Nanobody recognition of a response regulator receiver domain

The nanobody covered a surface of helices and adjoining loops on a response regulator receiver domain protein from Sutterellaceae, where a patch of leucines lay among acidic side chains. All structures and binding outcomes described here were predicted by computer, and none was measured in an experiment.

Target sequence: MPNSEIKVLVRIVDDDSDLRAAIRFLLESEGWEVADYYSAADFLLNDDPEIPGCLILDVRMPEMTGIELQGELKQHLRQIPIVFLSAHGDIEMAVKTLHEGAVDFLTKPVQEDKLVPVISRAVKLDLIKRGLSFDHEEIKERYKELTERETQIVSLLIKGLLNREIGERLGISTRTVEVHRARAFKKLQVHTISELIQSAHAAED

Starting nanobody: QLQLVESGGGLVQAGGSMRLSCAASRNIDYYIVGWHRQAPGKQRELVAKILSSATEYADSVKGRFTISRDNTKNTVYLQMNSLKVEDTAVYYCAARLYTDRNPYWGQGTQVTVSS

Here is the predicted structure of the unmutated complex.
Amino acid sequence: MPNSEIKVLVRIVDDDSDLRAAIRFLLESEGWEVADYYSAADFLLNDDPEIPGCLILDVRMPEMTGIELQGELKQHLRQIPIVFLSAHGDIEMAVKTLHEGAVDFLTKPVQEDKLVPVISRAVKLDLIKRGLSFDHEEIKERYKELTERETQIVSLLIKGLLNREIGERLGISTRTVEVHRARAFKKLQVHTISELIQSAHAAED
Amino acid sequence: QLQLVESGGGLVQAGGSMRLSCAASRNIDYYIVGWHRQAPGKQRELVAKILSSATEYADSVKGRFTISRDNTKNTVYLQMNSLKVEDTAVYYCAARLYTDRNPYWGQGTQVTVSS
């Protein structure tokens, strides 16, 4: 299921209008918000890249192919997670798209029990890449790397204590708190208190 | 870095036609190129946009305006037919990449439709 607190969009790019309609109905019945586009150019012209999610992309289309679109997205900025669809299995194209970073390559006709899990995984990857969600297991591993002192300081930071107040509670200087805080932030791969709080919530979930 | 120069504006009678040109200083093959307009006292509004063969139009101009491009000249055109007095505005060309929020803008060209 998508993250209910963050708007997420599953995009479908395929020149086959019946297929787009079928996939849309399937995904909407599973609770996904969907946008469909009849071509790669239509997608590029009308889509909002700031909305997280994924892209279901036909391999073969007139004018700009799915592979060409993948290349253009990669060249300009970070690539939205792509799940390719092909009417016929094309092993050479499947290898190429996966090497270029596609999440998966599926054959038509699309099977619900294969597509829906792939979409869920693709959306999760995009949310993690955008800093809107954390990999639960990776976050737990990062927390294990904290020293006992770093763990104490992180727990008090999450509760909203100032560095001075933390130093008073732990019997150390404010400067020492700042050093441990900086080391903890680096290990947790966060840059702000807001990110730290979000990482703690994700670790609980 | 990317410069856009509009041309082709001027005075035209209602019901007439006019073609605007937007010349780019470099290749714009993967840029979303759009025409916007701003009438006196109003906010700038999108008129039409193009990428490759895909186009979109504001409802107020559908059927009357056609956006097109000539990639060999790095130029985008707006053919305006059946012009109305309410089409009077400064017309601006804009270009941006799919992932960029801030387009490059031209300086604009005045279109005046007299009744």

Residues are numbered sequentially along each chain. At the start, Y30 and I32 in the binder's CDR1 loop rested on target E72 and L45, respectively. CDR2 covered target A41, L44 and L45 and made hydrogen bonds nearby, while CDR3 placed Y98 against a largely nonpolar patch and R101 against target E50.

In round 1, S52F/L97Q was predicted to bind far worse than the start. Binder S52 had only grazed target A41 and E63, while L97 had leaned on target H76. The variant had no reliable pose, so crowding by phenylalanine and loss of the leucine's nonpolar contact remained possibilities only.

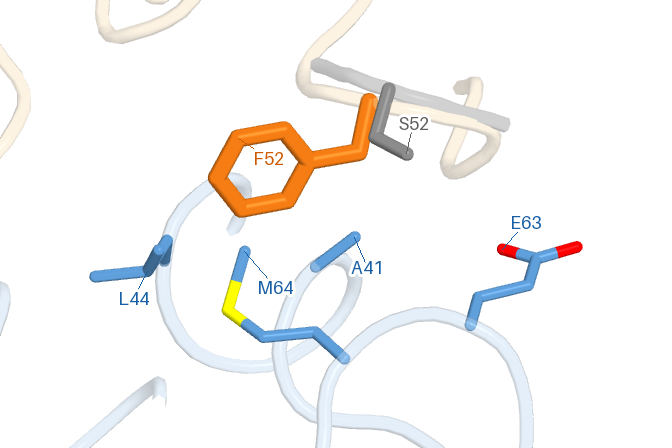
S52F is overlaid on the earlier pose near target A41, L44, E63 and M64, with the old side chain gray, the new one orange and target residues blue. Throughout, dashed lines are the polar contacts of just the one model drawn; a bond that most other predictions lack is treated as absent in the text.

Round 2 tried I32Y/K49Q, and predicted binding was far worse. Both original residues had pressed against target L45, and K49 had also hydrogen-bonded to its backbone and to target N46. No dependable structure emerged, but tyrosine may have been too large, or glutamine too short to keep those bonds.

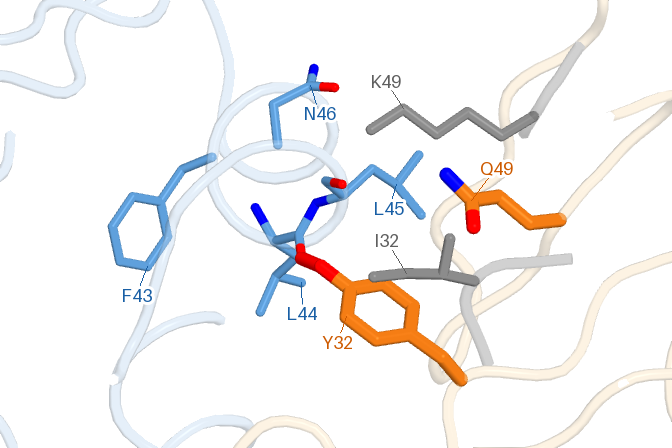
I32Y/K49Q is shown with target F43, L44, L45 and N46.

With A54D/R101H, round 3 gave a variant expected to bind far worse. Binder A54 had sat against target A41, and R101 against target E50. The new contacts were uncertain, though adding a carboxylate and removing a positive charge would plausibly both be costly on an acidic surface.

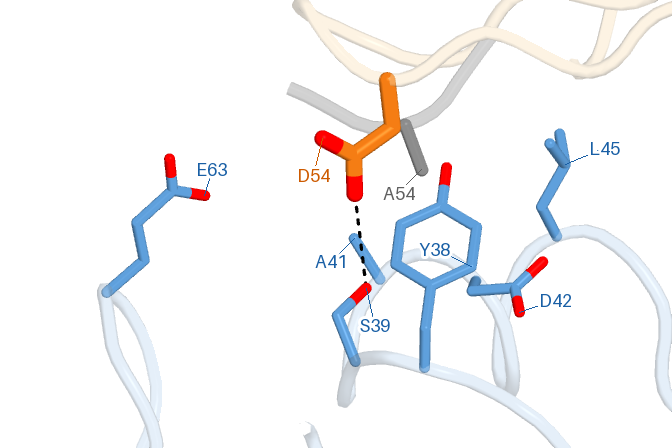
A54D appears beside target A41, D42, L45 and E63.

The I50V/S53D variant of round 4 was predicted to bind worse. In CDR2, I50 had scarcely reached target L45, whereas S53 had hydrogen-bonded to target E63. Aspartate may have turned that bond into a repulsion, although the variant could not be placed with confidence.

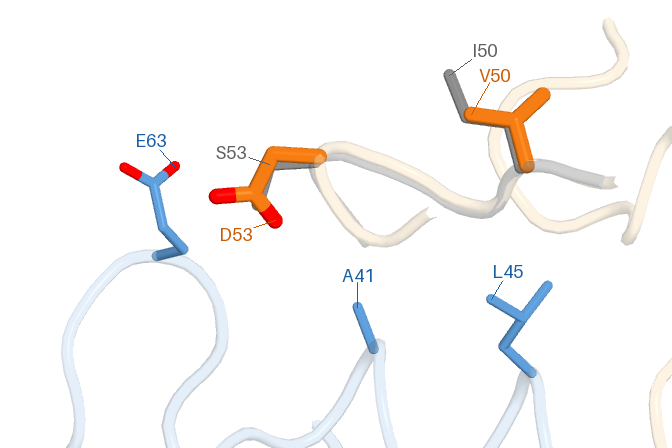
I50V/S53D is drawn with target A41, L45 and E63.

Round 5 introduced I50Y/Y98K, which was modelled to bind far worse, leaving the start as the running best. Binder Y98 had nestled among target F43, L44, D47, P49 and L73, with a hydrogen bond to D47. A charged lysine would suit the nonpolar part of that site poorly, but without a trustworthy pose the added bulk at binder position 50 could not be ruled out.

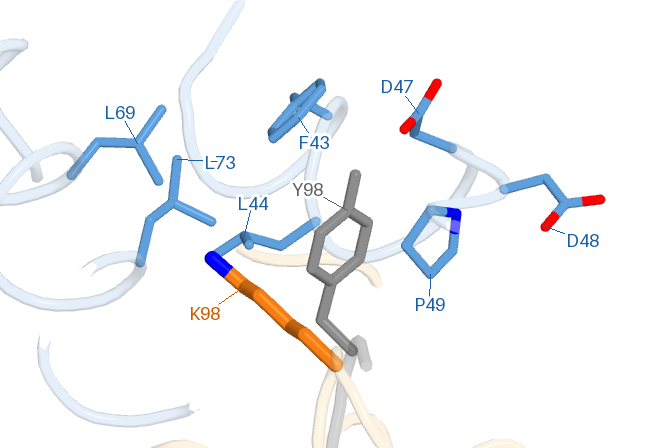
Y98K is overlaid on the earlier pose among target F43, L44, D47, P49 and L73.

In round 6, Y30S/R101K was predicted to bind far better and became the running best. Where binder Y30 had rested on target E72, S30 touched and hydrogen-bonded to target H76. Binder K101 kept the contact with target E50 and formed a salt bridge to D48.

CDR2 adjusted too. Its L51 met target H76 and its S52 hydrogen-bonded to target E72 and H76, while its L51 and E56 left target L45 and its S53 lost the bond to target E63. The smaller residue at position 30 may have let the binder settle differently, though neither mutation was tested alone.

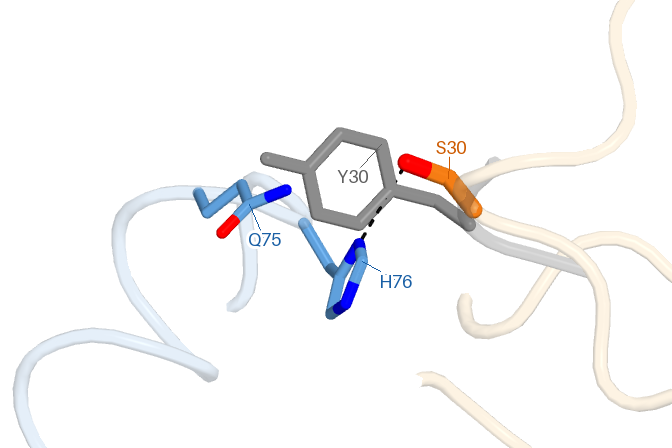
Y30S is shown near target Q75 and H76, with the old binder overlaid on the new pose.

Round 7, E56Q/K101R, left predicted binding about the same and was not carried forward. Binder Q56 kept the hydrogen bond to target N46 and removed a negative charge near D42. Binder R101 formed salt bridges to target D48 and E50, where lysine had bridged only D48. These seemingly favorable contacts did not explain the unchanged outcome.

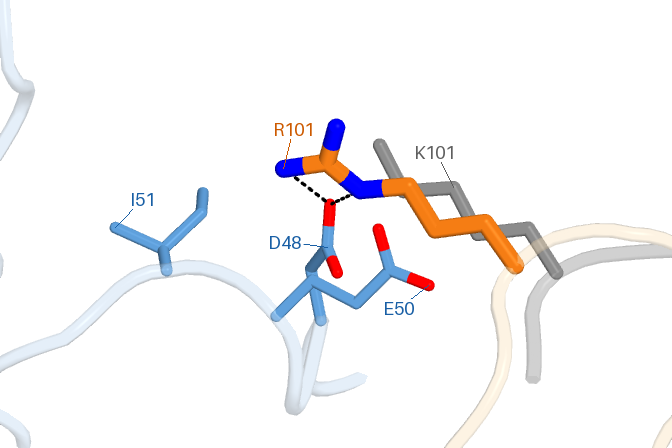
K101R appears with target D48, E50 and I51.

For A54F/E56K in round 8, computed binding was far worse. Binder A54 now fitted against target A41 and L45, and E56 hydrogen-bonded to target N46. The pose was unresolved, but an oversized ring or loss of that bond may have outweighed any attraction between lysine and target D42.

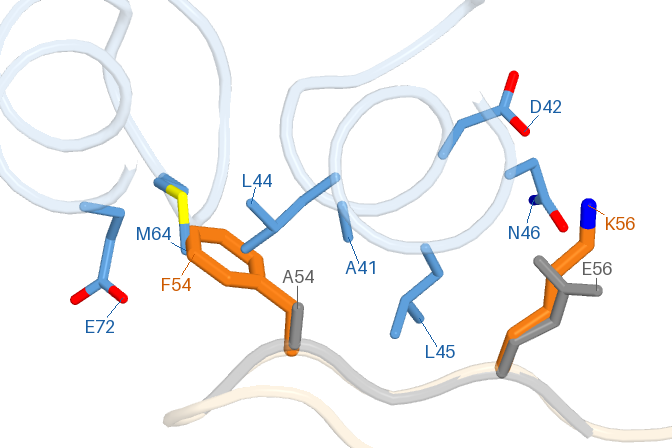
A54F/E56K is overlaid on the earlier pose near target A41, D42, L45 and N46.

Round 9 brought T55V/D100Y, which was predicted to bind worse. Binder residue 55 only brushed target L45 in either form. In CDR3, Y100 removed a negative charge near target E50 but made little contact, and binder K101 lost its salt bridge to target D48, which may have been the greater cost.

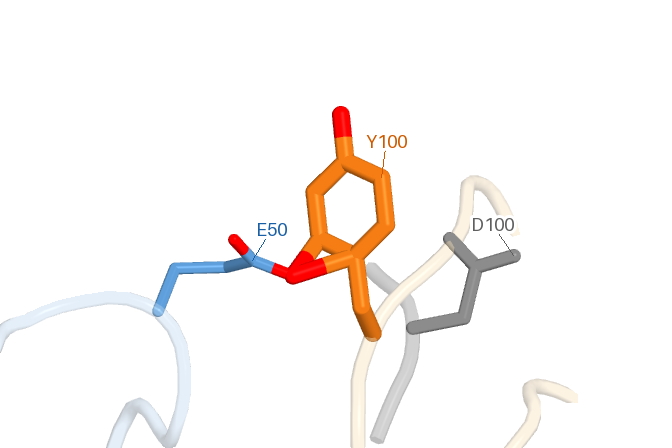
D100Y is drawn beside target E50.

The L51F/Y98L variant of round 10 was expected to bind better and became the running best. Binder F51 lay against target L44 and H76, as leucine had. Binder Y98, which by then contacted target L44, L73, H76 and R78 and hydrogen-bonded to R78, gave way to a leucine touching just L44 and R78. Binder T99 gained contact with target R78, while S52 lost its bond to target H76. Shifting aromatic bulk from CDR3 to CDR2 perhaps improved the fit, but the contacts alone did not account for the gain.

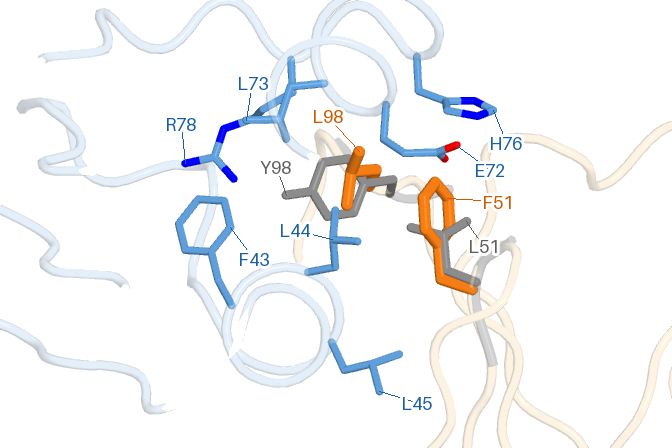
L51F/Y98L is shown among target L44, L73, H76 and R78.

Round 11 made D100H/K101R, which was predicted to bind better and was carried forward. Binder H100 only skimmed target P49 and E50 but removed the acid beside E50. Binder R101 lay along target D48 and E50, adding a salt bridge and a backbone hydrogen bond to E50, and binder R96 gained a hydrogen bond to the backbone of target D47. Since K101R had brought no net gain alongside E56Q, relieving repulsion at position 100 may have mattered, alone or together with arginine.

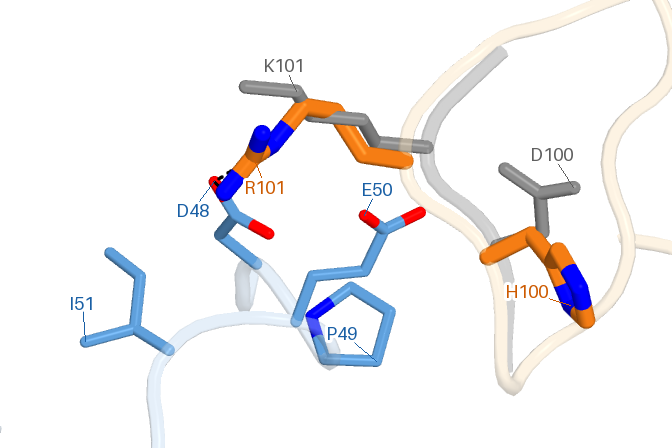
D100H/K101R appears with target D48, P49, E50 and I51.

In round 12, I50L/T99L made modelled binding far worse. Binder I50 had been at the fringe of target L45, and T99 had rested on target R78. No reliable pose was obtained. Both mutations removed a beta-branched side chain, which might have altered the shape of the loops.

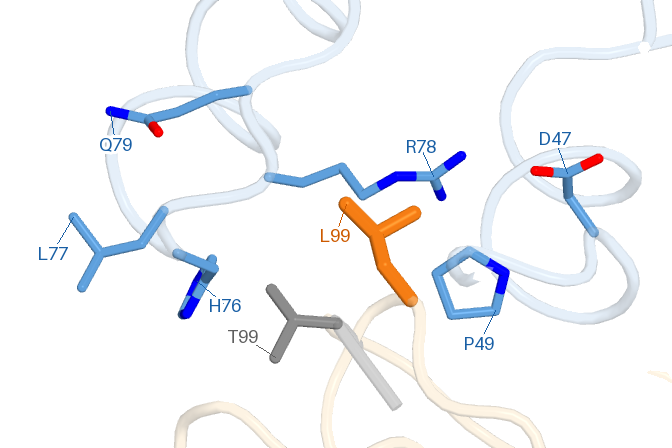
T99L is overlaid on the earlier pose near target H76, L77 and R78.

D29P/S30T, in round 13, was predicted to bind worse. Binder residue 29 hardly met target H76 before or after, but T30 lost serine's hydrogen bond and close contact with that histidine, and binder I32 came away from target L45. Either proline's rigidity or threonine's extra methyl group could have displaced CDR1.

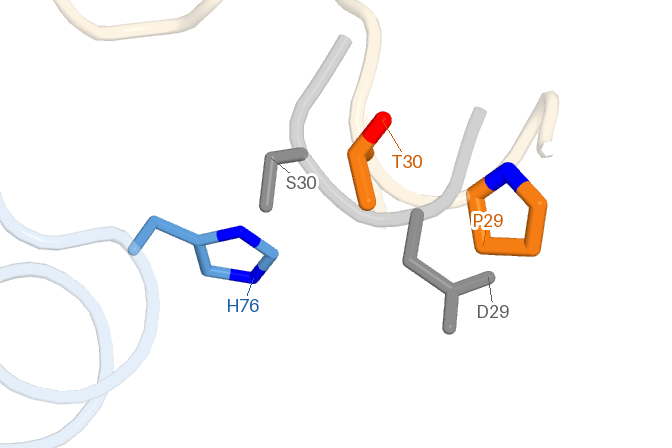
D29P/S30T is drawn beside target H76.

Round 14 tested S52G/R96Y, and the variant was expected to bind far worse. It removed the binder side chains that had hydrogen-bonded to target E72 and the backbone of D47. Its placement was uncertain, but glycine has no hydroxyl to offer, and tyrosine probably could not reproduce arginine's bond.

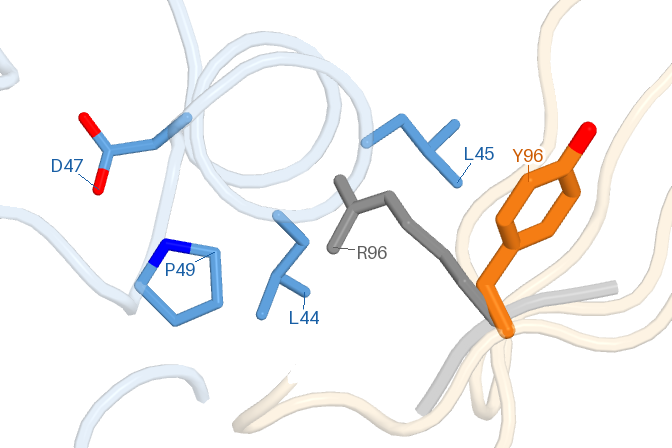
R96Y is shown with target L44, L45, D47 and P49.

In round 15, T99A/R101G was predicted to bind far worse. Binder T99 had touched target R78, and R101 had paired with target D48 and E50. Neither replacement held a lasting contact, suggesting that CDR3 had lost much of its grip.

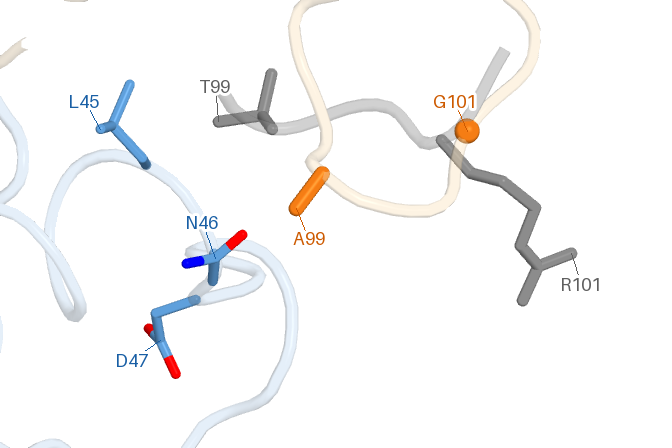
T99A/R101G appears with target L45, N46 and D47, with the old binder overlaid on the new pose.

The best design overall came from round 11. It differed from the start by Y30S/L51F/Y98L/D100H and was predicted to bind far better, with a confidently modelled interface.

Final nanobody: QLQLVESGGGLVQAGGSMRLSCAASRNIDSYIVGWHRQAPGKQRELVAKIFSSATEYADSVKGRFTISRDNTKNTVYLQMNSLKVEDTAVYYCAARLLTHRNPYWGQGTQVTVSS

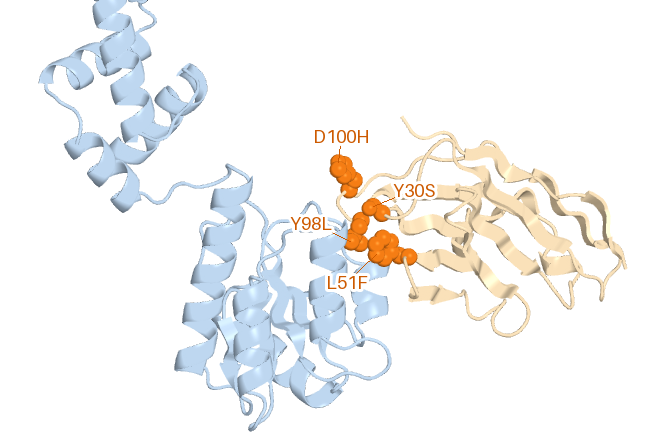
The whole final complex is shown with the target pale blue, the binder pale orange and side chains that differ from the start as orange spheres.

The predictions favored a nonpolar center, with binder I32, F51, A54 and L98 covering target L44, L45 and their neighbors, and binder T99 against target R78. Around it they favored hydrogen-bonding side chains: small hydroxyls at binder positions 30 and 52 for target H76 and E72, K49 and E56 for target N46, and R96 for the backbone of target D47. Opposite target D48 and E50, they preferred a positive side chain at binder position 101, with histidine beside it in the best design.

The changes to avoid, on these predictions, were acids at binder positions 53 and 54, large rings at 32, 52 and 54, lysine at 98, replacement of I50, and loss of the positive charge at 49, 96 or 101. Because every mutation was tried with a partner, each of these preferences remained an inference.